A binder for this site on the HPt domain-containing protein from Gammaproteobacteria had to cope with a largely helical surface on which nonpolar side chains lay among polar and charged ones. Covering such a surface sheds water from both kinds, so any polar group that ends up buried generally needs a new partner.

Target sequence: MTENNAAAFDKNAFNTLLGSDDASSLSPLFDRALESLTQFVNADNFDYSQLEFDAHKLKTTCTQLGVKRLANVFLSLEHAAAQGDAARCDALIRMLKSEFAQIQDSLRRHSELLMREAKPSS

Starting nanobody (VHH): EVQLVESGGGVVQPGGSLRLSCAASGFTFSDYEMEWVRQAPGKGPEWVSSIFNDGRFTLYADSVKGRFTISRDNSKNTLYLQMNSLRPEDTALYYCARGFPMFDSPGGGSESYSSQGTLVTVSS

Folding the sequences together gives this model.
């Protein structure tokens, strides 16, 4: 795990959660989880009426991906949204964008590794 | 029982500095996000700043960013707010609050905050 250049990414968290080392089973689930996180963080607009629900869901997604630091930011966002604290929500969204940018390539590379290992070899 | 006790408030001139402290007991301090909230006379509560359990992530309201610094010392169960370049509009009762437990923490429970606060008055 590269702690200095990416927020606490644990490449083994996904395997442990699913109880499997089988890349064919892991690859599509990891890729779907990463896509969901990417779509949210890169959105141009945020639906503040849905923000508590979205943050709750993406907190779970980050845990699955092994990104505990982002999971904690989504947890805080969920609470700020529940309180209607728009200023805190905006600050947290800016933090999410910054933190995701630091780890995005590492997560993408791991997804590609799982995809290559999922292909049968002759 | 959760207890949060603020100190360090007082009267200062505009441009002055104060350091607030919050002593925590009755819970595992290092499991929780901690916050500062303030309430000016006749107004509702306003979030000021937050700090995550390990001290690495800090957040600030735009009105205080660049002037206030939140910090924590988990070995002393103490939260701090360094307030510089104080303005009359910073006059308020300042509370510390225990946020939600961090995701991978064994702690549980709900948000908790002090009922007392510490008064900061910035007057010319």
């Amino acid at each position: 795990m590269t702690e200095n250049n990416a927020a606490a990414f644990d490449k083994n968290a996904f395997n442990t959660l699913l109880g499997s080392d089988d890349a064919s089973s892991l690859s599509p689930l990891f890729d779907r989880a990463l896509e969901s996180l990417t779509q949210f963080v890169n959105a141009d607009n945020f639906d503040y009426s849905q923000l508590e629900f979205d943050a709750h869901k993406l907190k779970t997604t980050c845990t699955q991906l092994g990104v505990k630091r982002l999971a904690n930011v989504f947890l805080s966002l969920e609470h700020a949204a529940a309180q209607g604290d728009a200023a805190r929500c905006d600050a947290l969204i800016r933090m999410l964008k910054s933190e995701f940018a630091q780890i995005q390539d590492s997560l993408r590379r791991h997804s590609e590794l799982l995809m290559r290992e999922a292909k049968p070899s002759s | 029982e959760v207890q949060l006790v603020e100190s360090g408030g007082g009267v200062v001139q505009p441009g002055g500095s104060l350091r607030l402290s919050c002593a925590a007991s009755g819970f595992t301090f290092s499991d929780y996000e901690m916050e500062w909230v303030r309430q000016a006379p006749g107004k509702g509560p306003e979030w000021v700043s937050s700090i995550f359990n390990d001290g690495r992530f800090t957040l600030y309201a735009d009105s205080v960013k660049g002037r206030f610094t939140i910090s924590r010392d988990n070995s002393k169960n103490t939260l701090y707010l360094q307030m510089n370049s104080l303005r009359p509009e910073d006059t308020a009762l300042y509370y510390c609050a225990r946020g939600f437990p961090m995701f991978d923490s064994p702690g549980g429970g709900s948000e908790s905050y002090s009922s007392q606060g510490t008064l900061v008055t910035v007057s010319s």

All structures and binding outcomes here came from computation, and none was measured. Residues are numbered sequentially along each chain, not by an antibody scheme. Each design was made from, and compared with, the best one so far, called the baseline.

Phe52Val shortened an aromatic residue in the binder's CDR2. Its original contacts were unknown, because the starting nanobody could not be placed reliably on the target. The mutation was predicted to impair binding. The variant's placement was also uncertain, leaving no structural explanation, and Phe52 stayed.

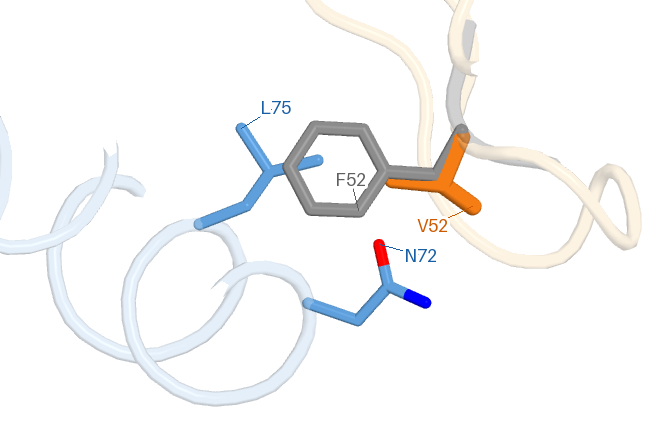
Phe52Val, with the old binder laid onto the new pose, showing the old side chain in gray, the new one in orange, and target Asn72 and Leu75 in blue. The close-ups each come from a single predicted structure, whose polar contacts are dashed; the text counts only contacts that most of the models share.

Asp104Tyr exchanged an acidic CDR3 residue, likewise without known partners, for a large neutral ring. This was predicted to destabilize the complex. No dependable binding geometry emerged to show whether charge or size was responsible, and the starting sequence remained the baseline.

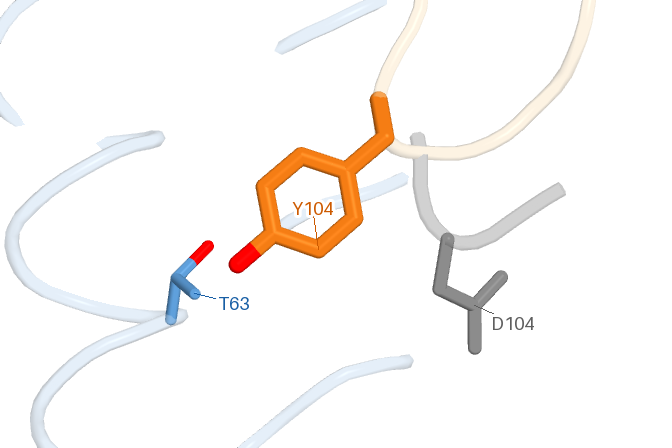
Asp104Tyr near target Thr63, with the old binder laid onto the new pose.

Phe103Val put a small, branched side chain at the neighboring CDR3 position, where the contacts of phenylalanine were also undefined. Binding was predicted to improve, and this design became the baseline. The nanobody now took a well-defined position, with Val103 lying against target Lys59, Ala71, Asn72 and Leu75 and making a backbone hydrogen bond to Asn72. The compact side chain may have let the loop settle where a phenyl ring did not fit.

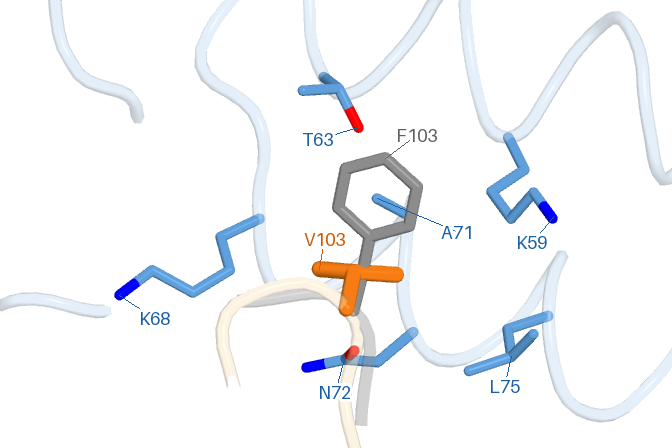
Phe103Val with target Lys59, Thr63, Lys68, Ala71, Asn72 and Leu75.

Glu33Leu replaced a CDR1 carboxylate that had formed a hydrogen bond with target Ser76 and a salt bridge with target Arg88. The prediction was a severe impairment of binding, and the mutation was dropped. The variant had no reliable placement. Leucine can make neither polar interaction, which suggested that Glu33 had been anchoring the nanobody.

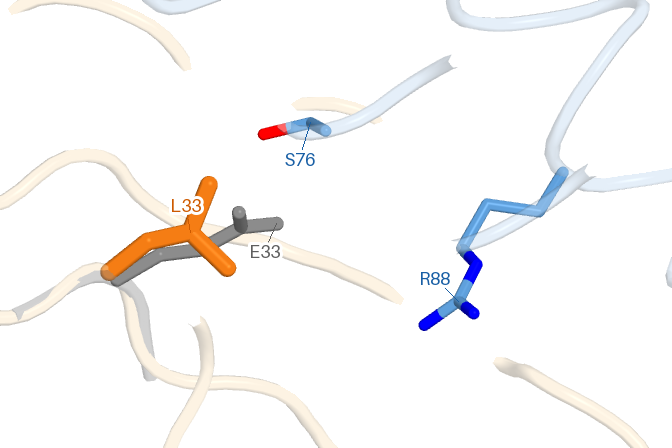
Glu33Leu with target Ser76 and Arg88.

Phe100Ser traded a CDR3 ring that had rested on target His79 for a small hydroxyl side chain. Predicted binding was essentially unchanged. Ser100 formed a hydrogen bond to His79, and binder Phe52 gained a contact with target Leu92, so the new interactions may have offset the lost packing. The baseline kept Phe100.

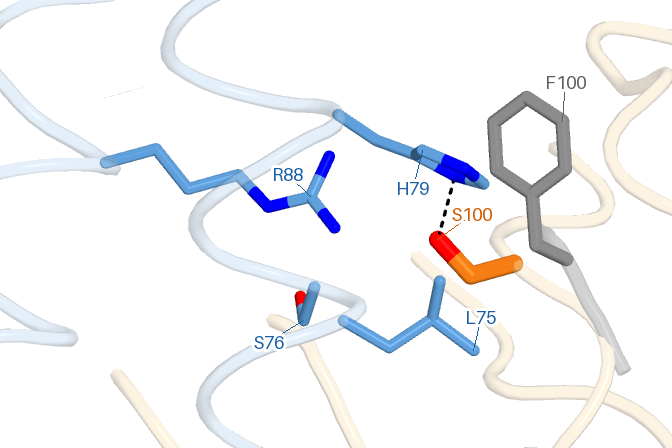
Phe100Ser with target Leu75, Ser76, His79 and Arg88.

Thr58Pro+Val103Gly altered two regions of the binder. Thr58, at the end of CDR2, had only grazed target Met95, whereas Val103 had occupied the patch around target Asn72 and Leu75. Together the mutations were predicted to destabilize the complex greatly, and neither was kept. No trustworthy arrangement remained. Glycine could have loosened CDR3 and proline could have distorted the strand after CDR2, but their effects could not be separated.

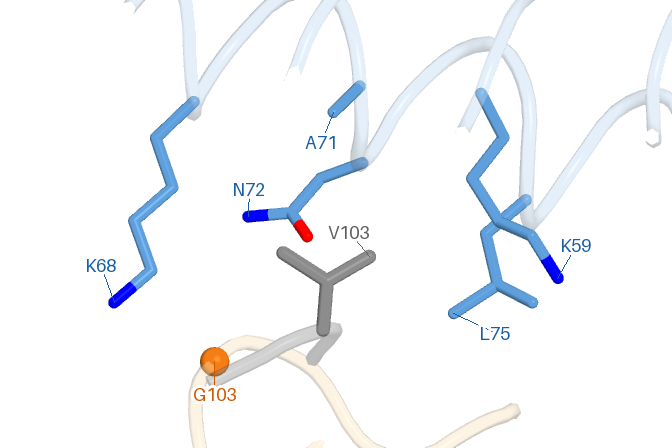
The Val103Gly mutation with target Lys59, Lys68, Ala71, Asn72 and Leu75.

Met102Thr+Val103Asn made two adjacent CDR3 residues more polar. Both had touched target Asn72, and Val103 had also reached Lys59, Ala71 and Leu75. The pair was predicted to impair binding sharply and was set aside. With the variant's position uncertain, lost nonpolar packing was only a plausible cause, and it could not be assigned to either mutation.

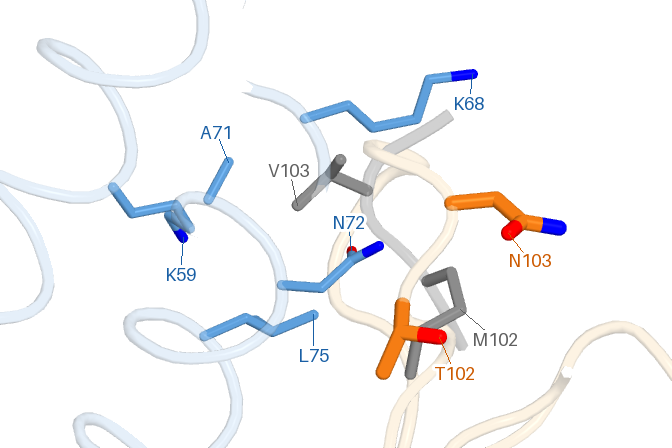
Met102Thr+Val103Asn laid onto the earlier design's pose, with target Lys59, Lys68, Ala71, Asn72 and Leu75.

Phe52Tyr added a hydroxyl to the CDR2 ring, which in the baseline lay against target Asn72, Val73 and Ser76. A less stable complex was predicted, so phenylalanine was retained. The tyrosine variant could not be positioned with confidence. Its hydroxyl may have lacked either room or a hydrogen-bonding partner against the helix.

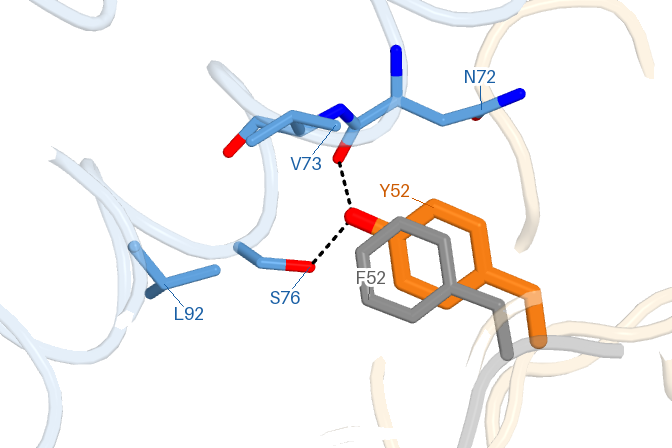
Phe52Tyr with target Asn72, Val73, Ser76 and Leu92.

Phe100Pro placed a conformationally restricted residue in CDR3, in place of the ring that contacted target His79. It was predicted to stabilize the complex and joined Val103 in the baseline. Pro100 kept the His79 contact and also reached target Leu75. Since serine had been tolerated here, an aromatic ring seemed unnecessary, and proline probably helped by shaping the loop while supplying compact nonpolar surface.

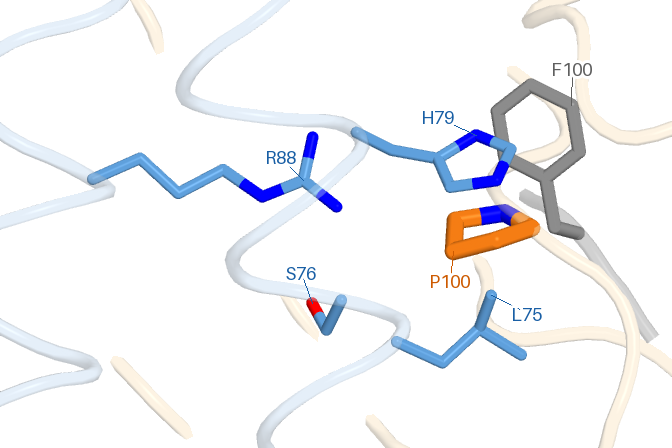
Phe100Pro with target Leu75, Ser76, His79 and Arg88.

Glu35Leu+Val103Thr combined a mutation just after CDR1 with one in CDR3. Glu35 had formed a salt bridge with target Arg88, while Val103 had held its packing around target Asn72 and its backbone hydrogen bond to that residue. The design was predicted to improve binding greatly, and both mutations were carried forward. Leu35 lay against Arg88, and Thr103 made no persistent contact with the target. Because binder Glu33 already paired with Arg88, a second carboxylate may have cost more to bury than it returned, whereas leucine could cover the arginine's nonpolar stem. Neither mutation was tried alone, so the gain belonged to the pair.

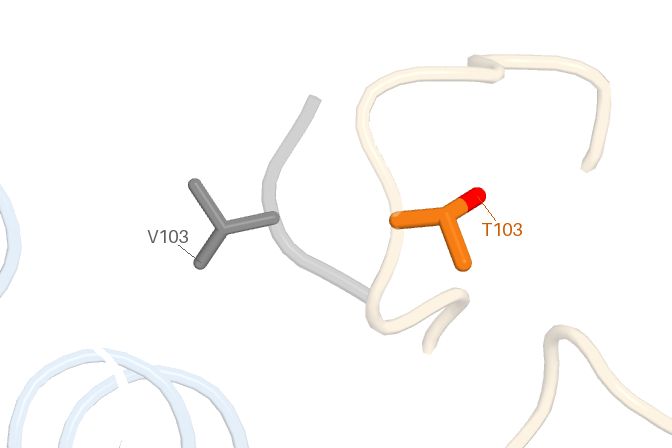
The Val103Thr mutation, with the old binder laid onto the new pose and no target residue near enough to be drawn.

Pro100Leu+Met102Trp enlarged two CDR3 residues. Pro100 had contacted target Leu75 and His79, and Met102 had contacted target Asn72. The combination was predicted to destabilize the complex strongly and was not adopted. Leu100 kept proline's partners and Trp102 touched target Arg69 and Asn72, but the nanobody shifted. Binder Asp54 gained a salt bridge to target Arg69, and binder Thr103 a backbone hydrogen bond to target Asn72. In CDR2, Phe52 gained target Met95 but lost Asn72, and Phe57 lost target Val73. The added bulk may have unseated these rings at a cost that the new contacts did not repay.

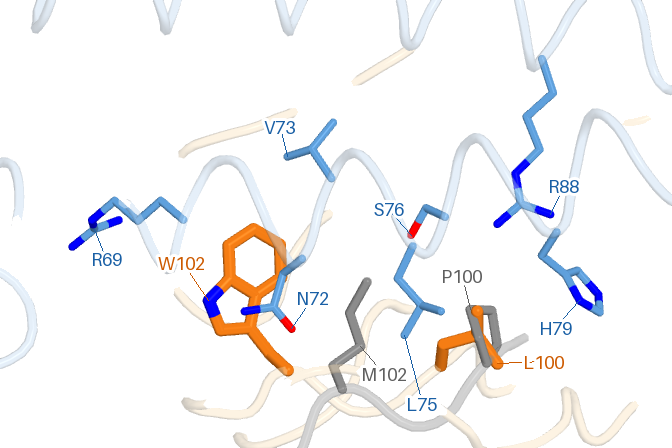
Pro100Leu+Met102Trp with target Arg69, Asn72, Val73, Leu75, Ser76, His79 and Arg88.

Glu33Leu was tried again, now beside Leu35, in a baseline where Glu33 still bonded to target Ser76 and Arg88. It was predicted to impair binding severely, and Glu33 stayed. Once more the nanobody had no well-defined position. The same exchange had been part of a large gain at position 35, so the two glutamates appeared to play different roles, with the polar bonds of Glu33 needed in either background.

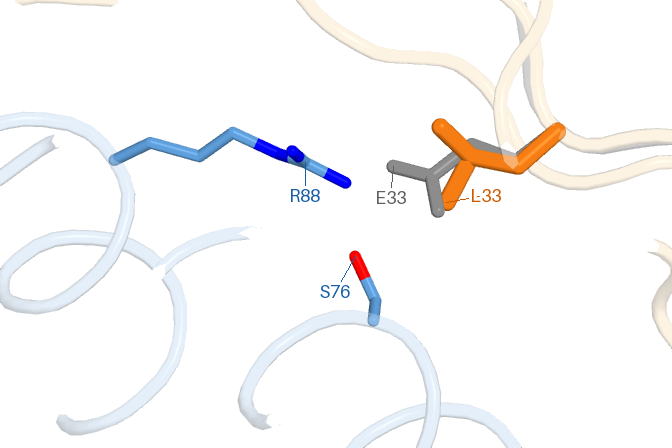
Glu33Leu laid onto the earlier design's pose, with target Ser76 and Arg88.

Met102Pro replaced the flexible CDR3 side chain that leaned on target Asn72. The mutation was predicted to destabilize the complex, leaving the baseline as it was. Pro102 only brushed target Leu75 and no longer met Asn72. Proline probably lacked the reach of methionine, or constrained this part of the loop unfavorably.

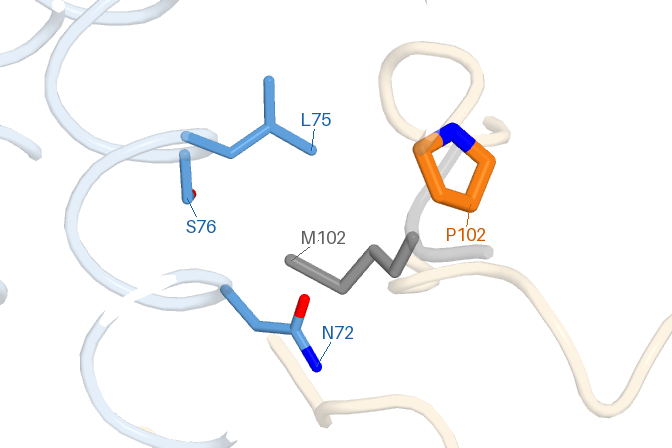
Met102Pro with target Asn72, Leu75 and Ser76.

Ser50Trp put an indole at the base of CDR2, where serine had made only marginal contact with target Arg88. A large impairment of binding was predicted, and serine was kept. The variant gave no dependable contacts to inspect, but tryptophan may have crowded the space where binder Glu33 and Leu35 met Arg88.

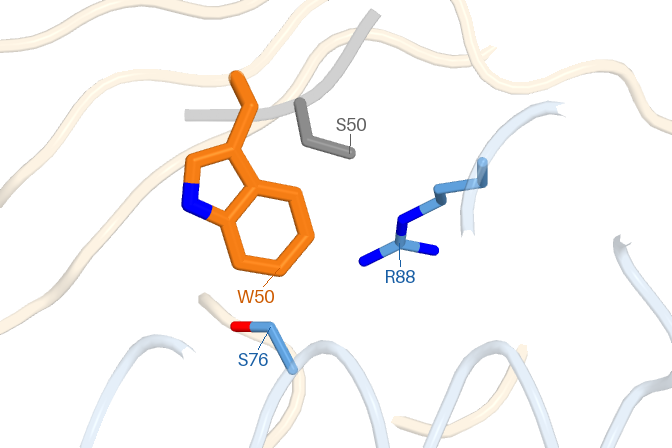
Ser50Trp with target Ser76 and Arg88.

Phe52Ile substituted a branched aliphatic side chain for the CDR2 ring, which by then spanned target Asn72, Val73, Ser76 and Leu92. This was predicted to destabilize the complex greatly, and the mutation was discarded. Ile52 retained just a glancing contact with Asn72. Taken with the valine and tyrosine results, this suggested that the position called for a broad, flat, wholly nonpolar side chain.

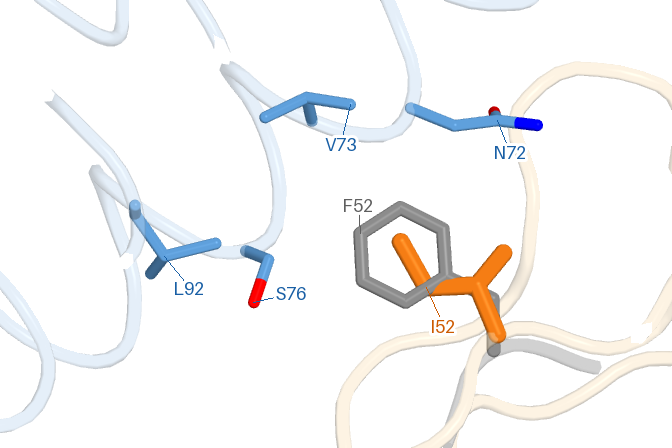
Phe52Ile with target Asn72, Val73, Ser76 and Leu92.

The best design overall was Glu35Leu+Phe100Pro+Phe103Thr, written relative to the start. It had a confidently modelled interface and was predicted to bind far better than the starting nanobody.

Final sequence: EVQLVESGGGVVQPGGSLRLSCAASGFTFSDYEMLWVRQAPGKGPEWVSSIFNDGRFTLYADSVKGRFTISRDNSKNTLYLQMNSLRPEDTALYYCARGPPMTDSPGGGSESYSSQGTLVTVSS

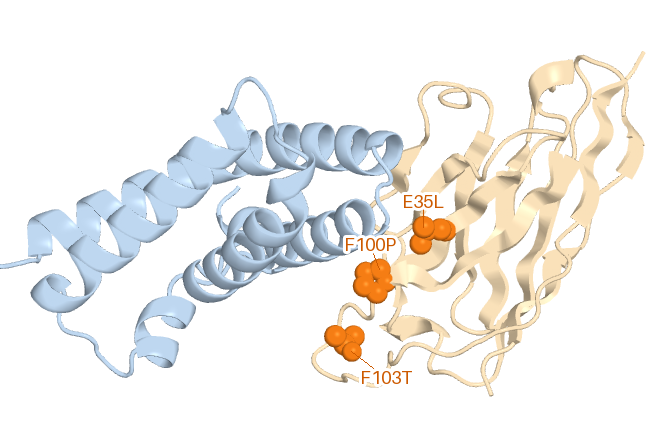
The whole final complex, with the target in pale blue, the binder in pale orange and the side chains that differ from the start as orange spheres.

The predictions favored a binder that met target Arg88 with a single carboxylate in nonpolar surroundings. Binder Glu33 supplied the charge and also bonded to target Ser76, while binder Leu35 and Trp47 lay against the arginine. Phenylalanine was preferred at position 52, covering target Asn72, Val73, Ser76 and Leu92. Binder Phe57 and Leu59 extended the packing toward target Met95, and binder Asp62 paired with target Arg94, which also had the like charge of binder Lys65 nearby. These outer positions and Trp47 were never varied, so their roles rested on modelled contacts alone.

In CDR3, the predictions favored proline at 100 against target Leu75 and His79, methionine at 102 against target Asn72, and a small beta-branched residue at 103, although threonine was seen only together with Leu35. They disfavored leucine at 33, tryptophan at 50, an aliphatic or hydroxylated side chain at 52, proline at 102 and, in the starting background, tyrosine at 104. They also argued against enlarging 100 and 102 together, and against the pairs Thr58Pro+Val103Gly and Met102Thr+Val103Asn.